# Side-chain changes in a minibinder against a plant macrophage migration inhibitory factor family protein

The starting design was a helical minibinder of 94 residues, set against a macrophage migration inhibitory factor family protein from flowering plants (Mesangiospermae). All structures and binding changes described here were computed, not observed.

Target sequence: MPCLNISTNVNLDGVNTSAILSEASSQVAKIIKKPESYVMIVLKGSVPISFGGTEEPAAYGELVSIGGLSSDVNKKLSSAISTILLSKLSVPKSRFFLKFYDVQRSHLGWNGSTF

Starting binder sequence: SSLAKMIDRMIKAAIKQGEKTAKMAQPLDGKNANELAKLNKQLAKAKEPMRKAEIMQKMGNTLDRILDAVEKAGGLEELKRAAEKNIKMLEDIF

Co-folded model of the target and the binder:
């Protein structure tokens, strides 16, 4: 069950966040090759962020998955998510970090237990 | 879609590997071998994605118990590999 958690300094008031969540969910499922029903997307707006000494639009993301990550997969995920954030939030790709966590199933809780 | 067909193939492969693992585990751990066989049948019938996930979570727990029994017994490398492969197939679906 992949989980993508994104924080941005962009104010999400009036933004179609459902479109962002839907597009991110679809891309994560497609690229990782896991059922979309098992994908979680978290989006937080108006989080203070400084990058390169400025508070211009930026984002930080973390993606957790039980396997399915690789150099090639991670490049595709970075490209797909940065494209969504540019298109929907005007966050430049150069001001977005995405960290990947390939976890053992005992390190991810779900349904009152682990996998 | 292409993704849906791929996921269906992955689940079918995990069921087949689970059937193999359950058969191999029977002499060592009949209780958990029977539980794994039951869960494989339940997974083959399940239609709802969250129900499939619940069944696969229980399969992972059962396979862990089989691996604990293998470790205690020692020398069962073929069963160890079969159970580890079954776990990997489940992980690829989650």
């Amino acid at each position: 069950m992949p989980c993508l958690n994104i924080s941005t300094n962009v104010n999400l008031d009036g933004v179609n966040t459902s479109a962002i969540l839907s597009e991110a969910s679809s891309q994560v499922a497609k690229i990782i090759k896991k059922p979309e029903s098992y994908v979680m997307i978290v989006l937080k707006g108006s989080v203070p962020i400084s990058f390169g000494g400025t508070e211009e639009p930026a984002a930080y993301g973390e993606l957790v998955s039980i396997g399915g990550l690789s150099s090639d997969v991670n490049k595709k995920l970075s490209s797909a998510i940065s494209t969504i954030l540019l298109s929907k939030l005007s966050v430049p790709k150069s001001r977005f970090f995405l960290k990947f966590y390939d976890v053992q199933r005992s390190h991810l809780g779900w349904n009152g237990s682990t996998f | 879609s292409s993704l849906a067909k791929m996921i269906d193939r992955m689940i079918k492969a995990a069921i087949k590997q689970g059937e193999k693992t359950a058969k191999m585990a029977q002499p060592l751990d009949g209780k958990n071998a029977n539980e794994l066989a039951k869960l494989n049948k339940q997974l083959a019938k399940a239609k709802e994605p969250m129900r499939k996930a619940e069944i696969m979570q229980k399969m992972g727990n059962t396979l862990d118990r089989i691996l604990d029994a293998v470790e205690k017994a020692g020398g069962l490398e073929e069963l160890k590999r079969a159970a580890e492969k079954n776990i990997k197939m489940l992980e690829d679906i989650f």

The binder's first helix laid L3, M6 and I7 against the target's A29 and K33 to P35. Its third helix ran across target Y38 and W110 and ended with D64 near target R105. Its fourth helix and terminal F94 reached target M1, K34, I66, R105 and F115. Each candidate was built from, and compared with, the best design so far, called the template. Changes always refer to the binder.

## 1. P49V and A53F

The verdict on P49V with A53F, both in helix 3, was a large predicted loss of binding. P49 had rested on target S37 and Y38, and A53 on Y38 and W110. Phenylalanine may have been too bulky there, but no reliable pose emerged to show this.

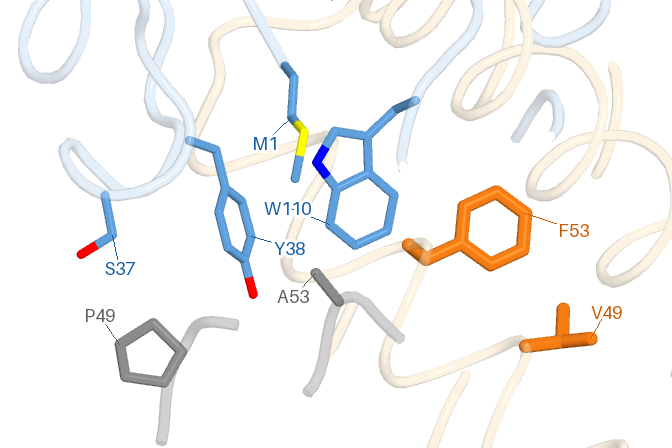
A53F and P49V overlaid on the earlier pose near target M1, S37, Y38 and W110, with old side chains gray, new ones orange and target residues blue. Each close-up shows one of several predicted models, with close polar atoms joined by dashes; a bond that most other predictions lack is treated as absent in the text.

## 2. K52E and G60W

Put simply, K52E with G60W made the modelled binder hold less tightly. In helix 3, position 52 only grazed target Y38 with either charge. W60 lay against target R105 and F115, whereas glycine had merely brushed R105. Binder F94 gained contact with Y38, but I87 lost R105, suggesting that the large ring disturbed nearby packing.

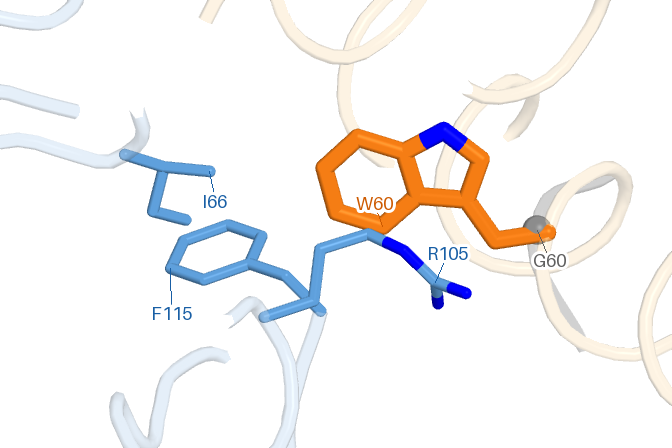
G60W beside target I66, R105 and F115.

## 3. P49Q and Q57V

The binder with P49Q and Q57V fell far short of the template in predicted binding. Q57, in helix 3, had hydrogen-bonded to target N111 and the backbone of W110 and T114, which valine's side chain cannot do. The complex could not be placed with confidence, and losing the proline may also have mattered.

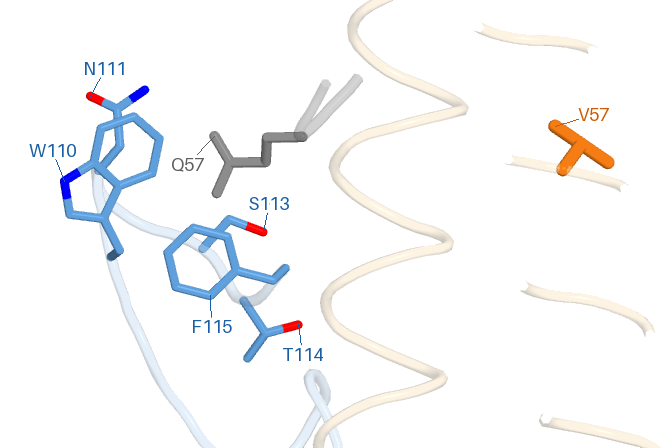
Q57V overlaid on the earlier pose, with target W110, N111, S113, T114 and F115.

## 4. D8E and N61Q

For D8E with N61Q, the model gave improved binding. Position 8, in helix 1, made no lasting contact before or after. In helix 3, N61 had only skimmed target T114 and F115, while the longer glutamine hydrogen-bonded to S113. That reach was the likelier cause, though it was not tested alone. Both changes entered the template.

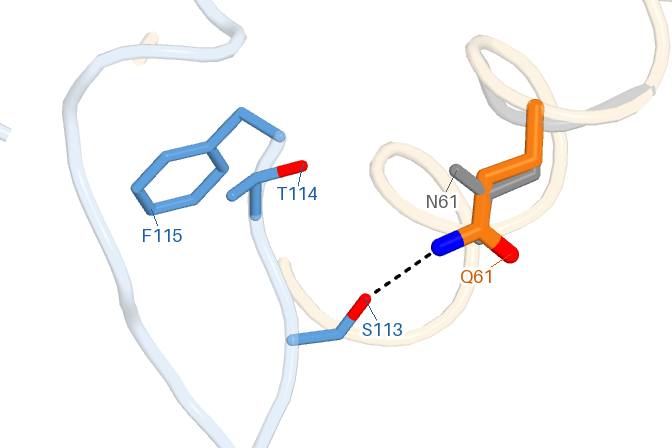
N61Q beside target S113, T114 and F115.

## 5. A53R and D92E

Predicted affinity after A53R and D92E was reduced. R53 kept alanine's contacts with target Y38 and W110 and extended to M1 and F115. In helix 4, E92 bonded through its backbone to target K34, which D92 had only brushed in this template. Confining a charge among aromatic rings perhaps cost more than the added contacts returned.

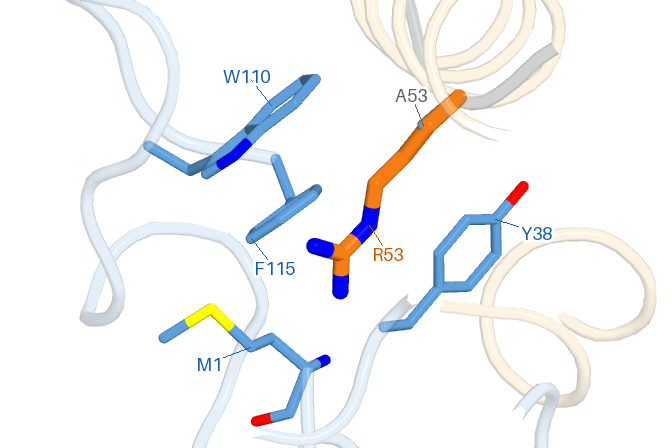
A53R among target M1, Y38, W110 and F115.

## 6. I7Q and I87L

The predicted effect of I7Q with I87L was weaker binding. In helix 1, I7 had covered target K34 and P35, but glutamine retained only P35. Position 87, in helix 4, still leaned on target R105. The loss of a nonpolar partner for the lysine's hydrocarbon stem was a plausible cause.

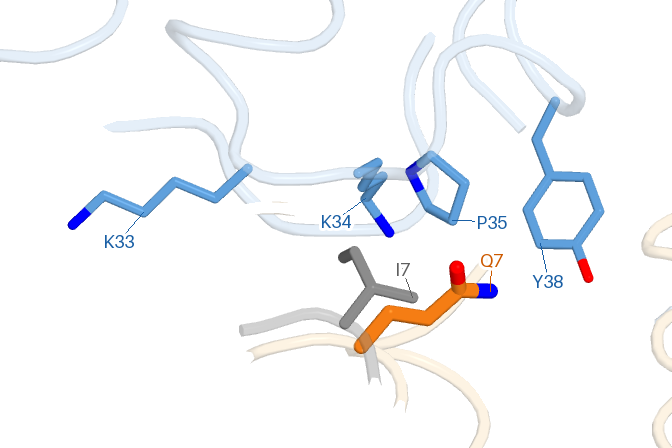
I7Q near target K33, K34, P35 and Y38.

## 7. A53K and E91D

A53K with E91D was predicted to be strongly destabilizing for binding. Like arginine, K53 spread to target M1 and F115. In helix 4, the shorter D91 kept its salt bridge to target R105 but no longer packed against it. Small gains, including binder E54 against target W110, apparently could not offset a confined charge, looser packing, or both.

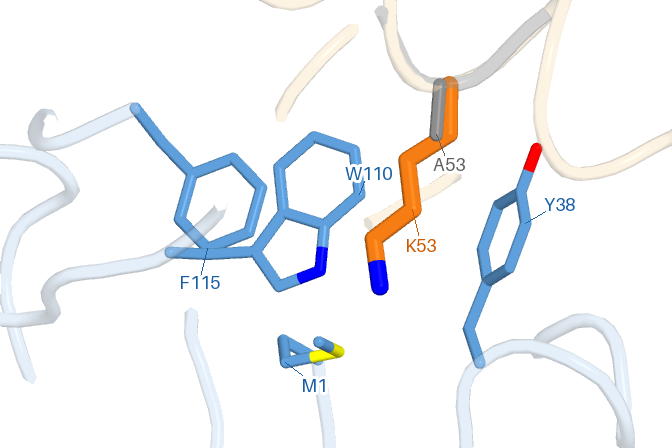
A53K among target M1, Y38, W110 and F115.

## 8. E54Y and D64Q

In short, E54Y with D64Q left the modelled binder holding about as before, and the template stood. Both lay in helix 3. Tyrosine, like glutamate, only skirted target W110 and N111. Q64 replaced the salt bridge to target R105 with a hydrogen bond, suggesting that a neutral polar partner could suffice.

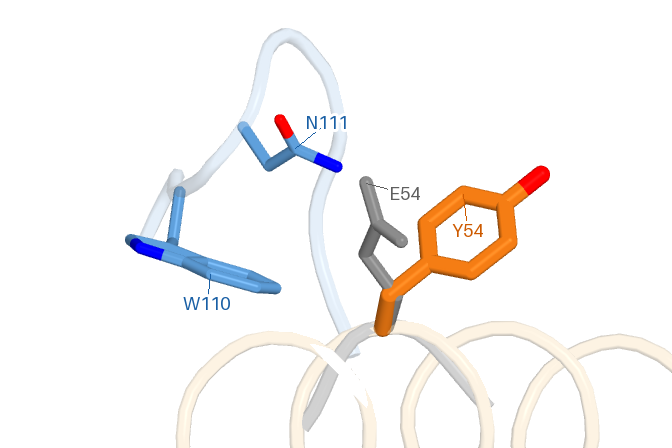
E54Y near target W110 and N111.

## 9. M50G and Q61L

The binder with M50G and Q61L underperformed the template in the prediction. Glycine gave up methionine's packing on target M1, S37 and Y38, and may have loosened helix 3. Leucine could not keep the hydrogen bond to target S113. Either loss could have been responsible.

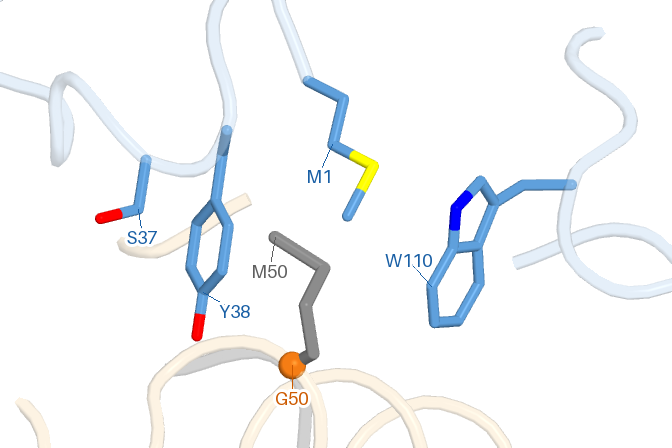
M50G near target M1, S37, Y38 and W110.

## 10. L3Q and F94M

The model returned severely impaired binding for L3Q with F94M. In helix 1, Q3 exchanged leucine's packing on target A29 and K33 for a hydrogen bond to the A29 backbone. Terminal M94 still met target M1 and F115 but lost its backbone bond to K34. Both changes thus loosened the hold around K33 and K34, possibly compounding each other.

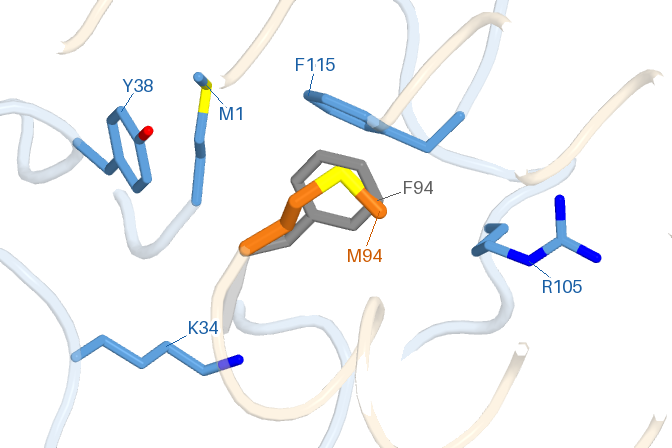
F94M with target M1, K34, Y38, R105 and F115.

## 11. A53T and D64K

Computed affinity after A53T and D64K was greatly reduced. No dependable pose was found, so the explanation rested on chemistry. Threonine put a branched side chain where alanine had fitted against target Y38 and W110, while lysine set a positive charge where aspartate had paired with target R105.

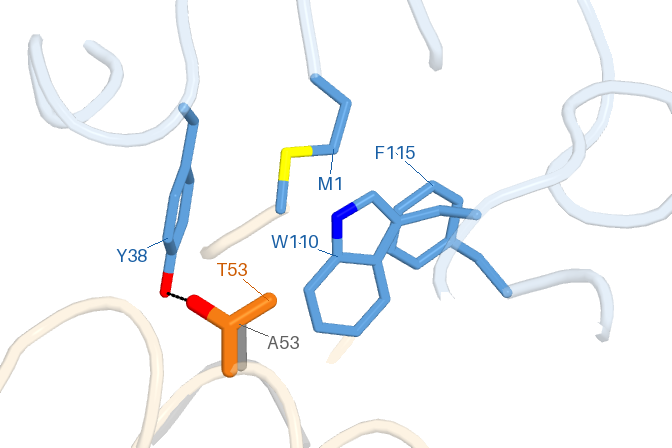
A53T overlaid on the earlier pose, with target M1, Y38, W110 and F115.

## 12. D64E and F94W

With D64E and F94W, binding was expected to be neither stronger nor weaker, and neither was adopted. E64 preserved the salt bridge to target R105 and added packing. W94 kept target M1 and F115 but, like methionine, lost the K34 bond. That loss therefore need not bring a large penalty.

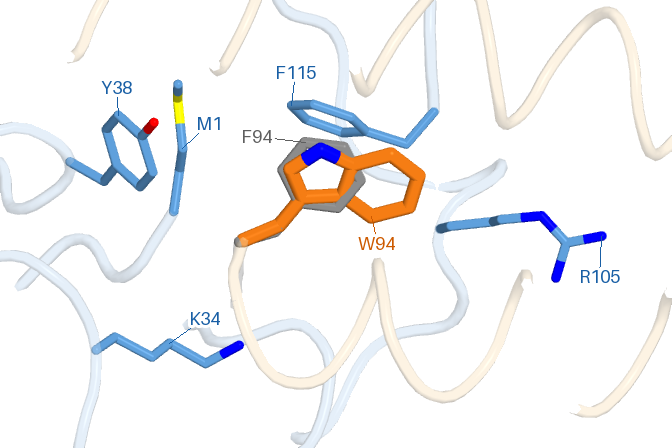
F94W with target M1, K34, Y38, R105 and F115.

## 13. G60L and F94V

G60L with F94V was computed to be stabilizing for binding. L60 filled space against target R105 and F115, and V94 preserved phenylalanine's contacts with M1, K34 and F115. Binder E54 gained packing on target W110, Q61 a bond to the T114 backbone, and D92 a backbone bond to K34. Leucine may have fitted where tryptophan crowded, perhaps helped by the smaller valine. Both changes joined the template.

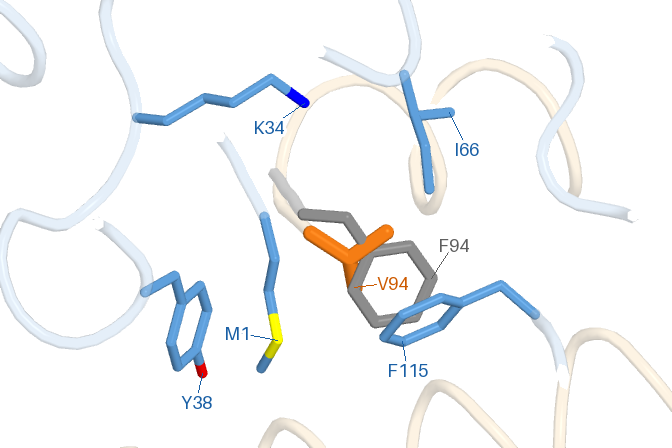
F94V with target M1, K34, Y38, I66 and F115.

## 14. A4E and N40L

Simply stated, A4E with N40L left predicted binding much as it was, and the template was kept. These positions, in helices 1 and 2, made no persistent contact with the target before or after.

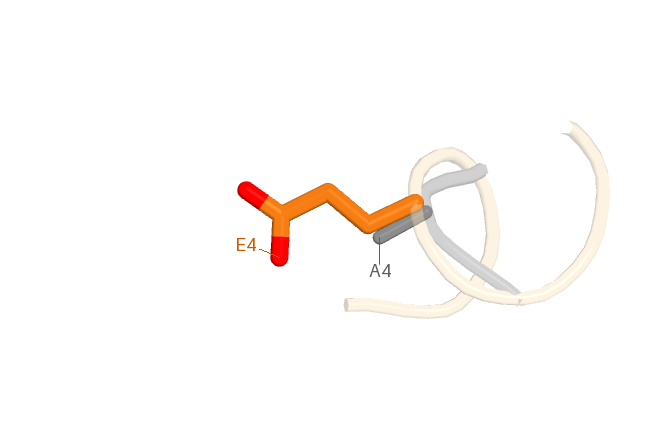
A4E, with no target residue close enough to be drawn.

## 15. K5E and D68E

The binder with K5E and D68E roughly matched the template in computed binding and did not replace it. Neither the charge reversal in helix 1 nor the longer acid in helix 3 engaged the target.

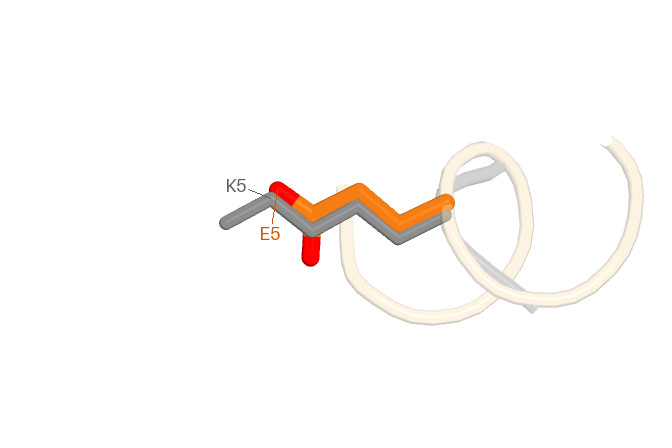
K5E, with no target residue near enough to show.

## 16. N40L and L76M

For N40L with L76M, the model gave essentially unaltered binding, and the template remained. Neither position, in helix 2 and a loop respectively, held the target. Binder D92 lost its backbone bond to target K34 without evident cost.

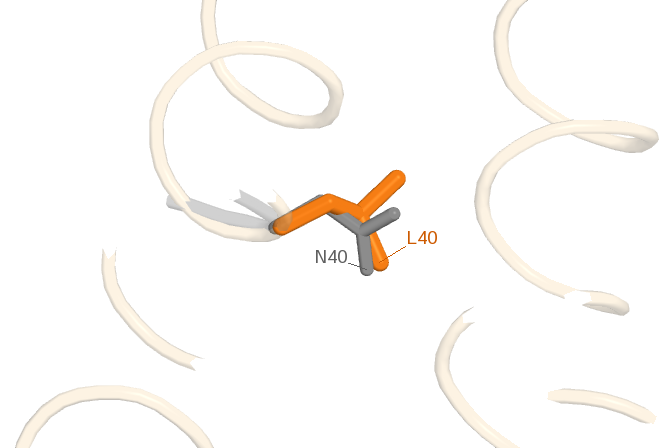
N40L, with no target residue within drawing range.

## 17. N32S and N86T

Predicted affinity after N32S and N86T was about unchanged, so neither was retained. These polar exchanges in helices 2 and 4 had no stable target contacts to gain or lose.

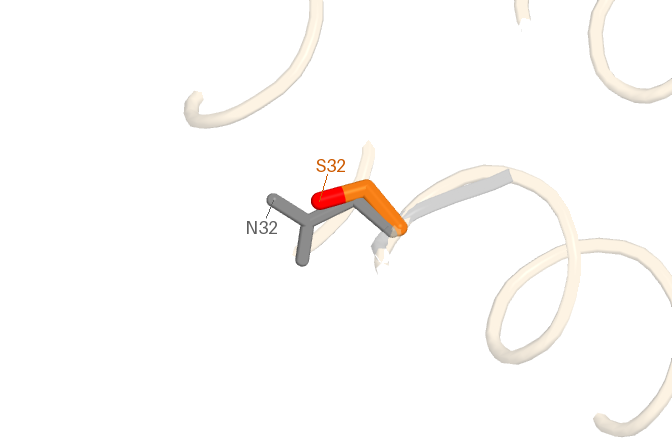
N32S, with no target residue close enough to appear.

## The best design and what the target favors

The best design was candidate 13, carrying D8E, G60L, Q61 from N61Q, and F94V. Its interface was confidently modelled, and its predicted binding was far better than the start's.

Final binder sequence: SSLAKMIERMIKAAIKQGEKTAKMAQPLDGKNANELAKLNKQLAKAKEPMRKAEIMQKMLQTLDRILDAVEKAGGLEELKRAAEKNIKMLEDIV

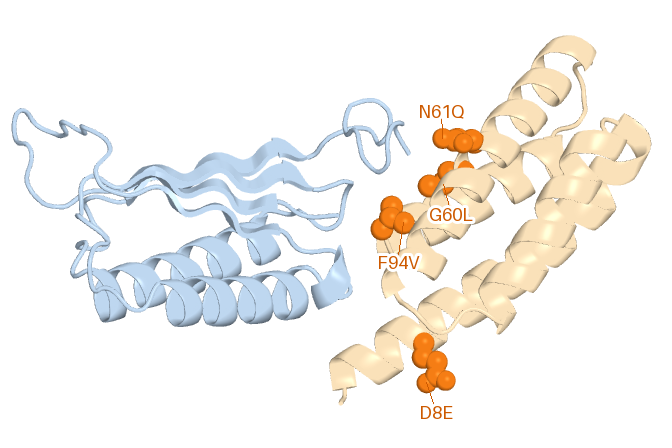
The final complex, with the target pale blue, the binder pale orange and side chains that differ from the start as orange spheres.

Because changes came in pairs, individual preferences remain inferences. The predictions favored a binder whose third helix lay closely on target Y38 and W110, with proline at 49, methionine at 50 and a small alanine at 53. They favored glutamines at 57 and 61 for hydrogen bonding to the target loop from W110 to T114, and a medium nonpolar side chain at 60 against target R105 and F115.

Around target R105, they favored glutamate at binder position 91 and an acid or glutamine at 64. Nonpolar residues at binder positions 3 and 7 suited the target's A29 to P35 patch, while valine at 94 accompanied intact backbone bonds to target M1 and K34.

The predictions argued against larger residues at 53, tryptophan at 60, a positive charge at 64, polar replacements at 3 and 7, and nonpolar ones at 57 and 61. Candidates changed only away from the interface made little predicted difference.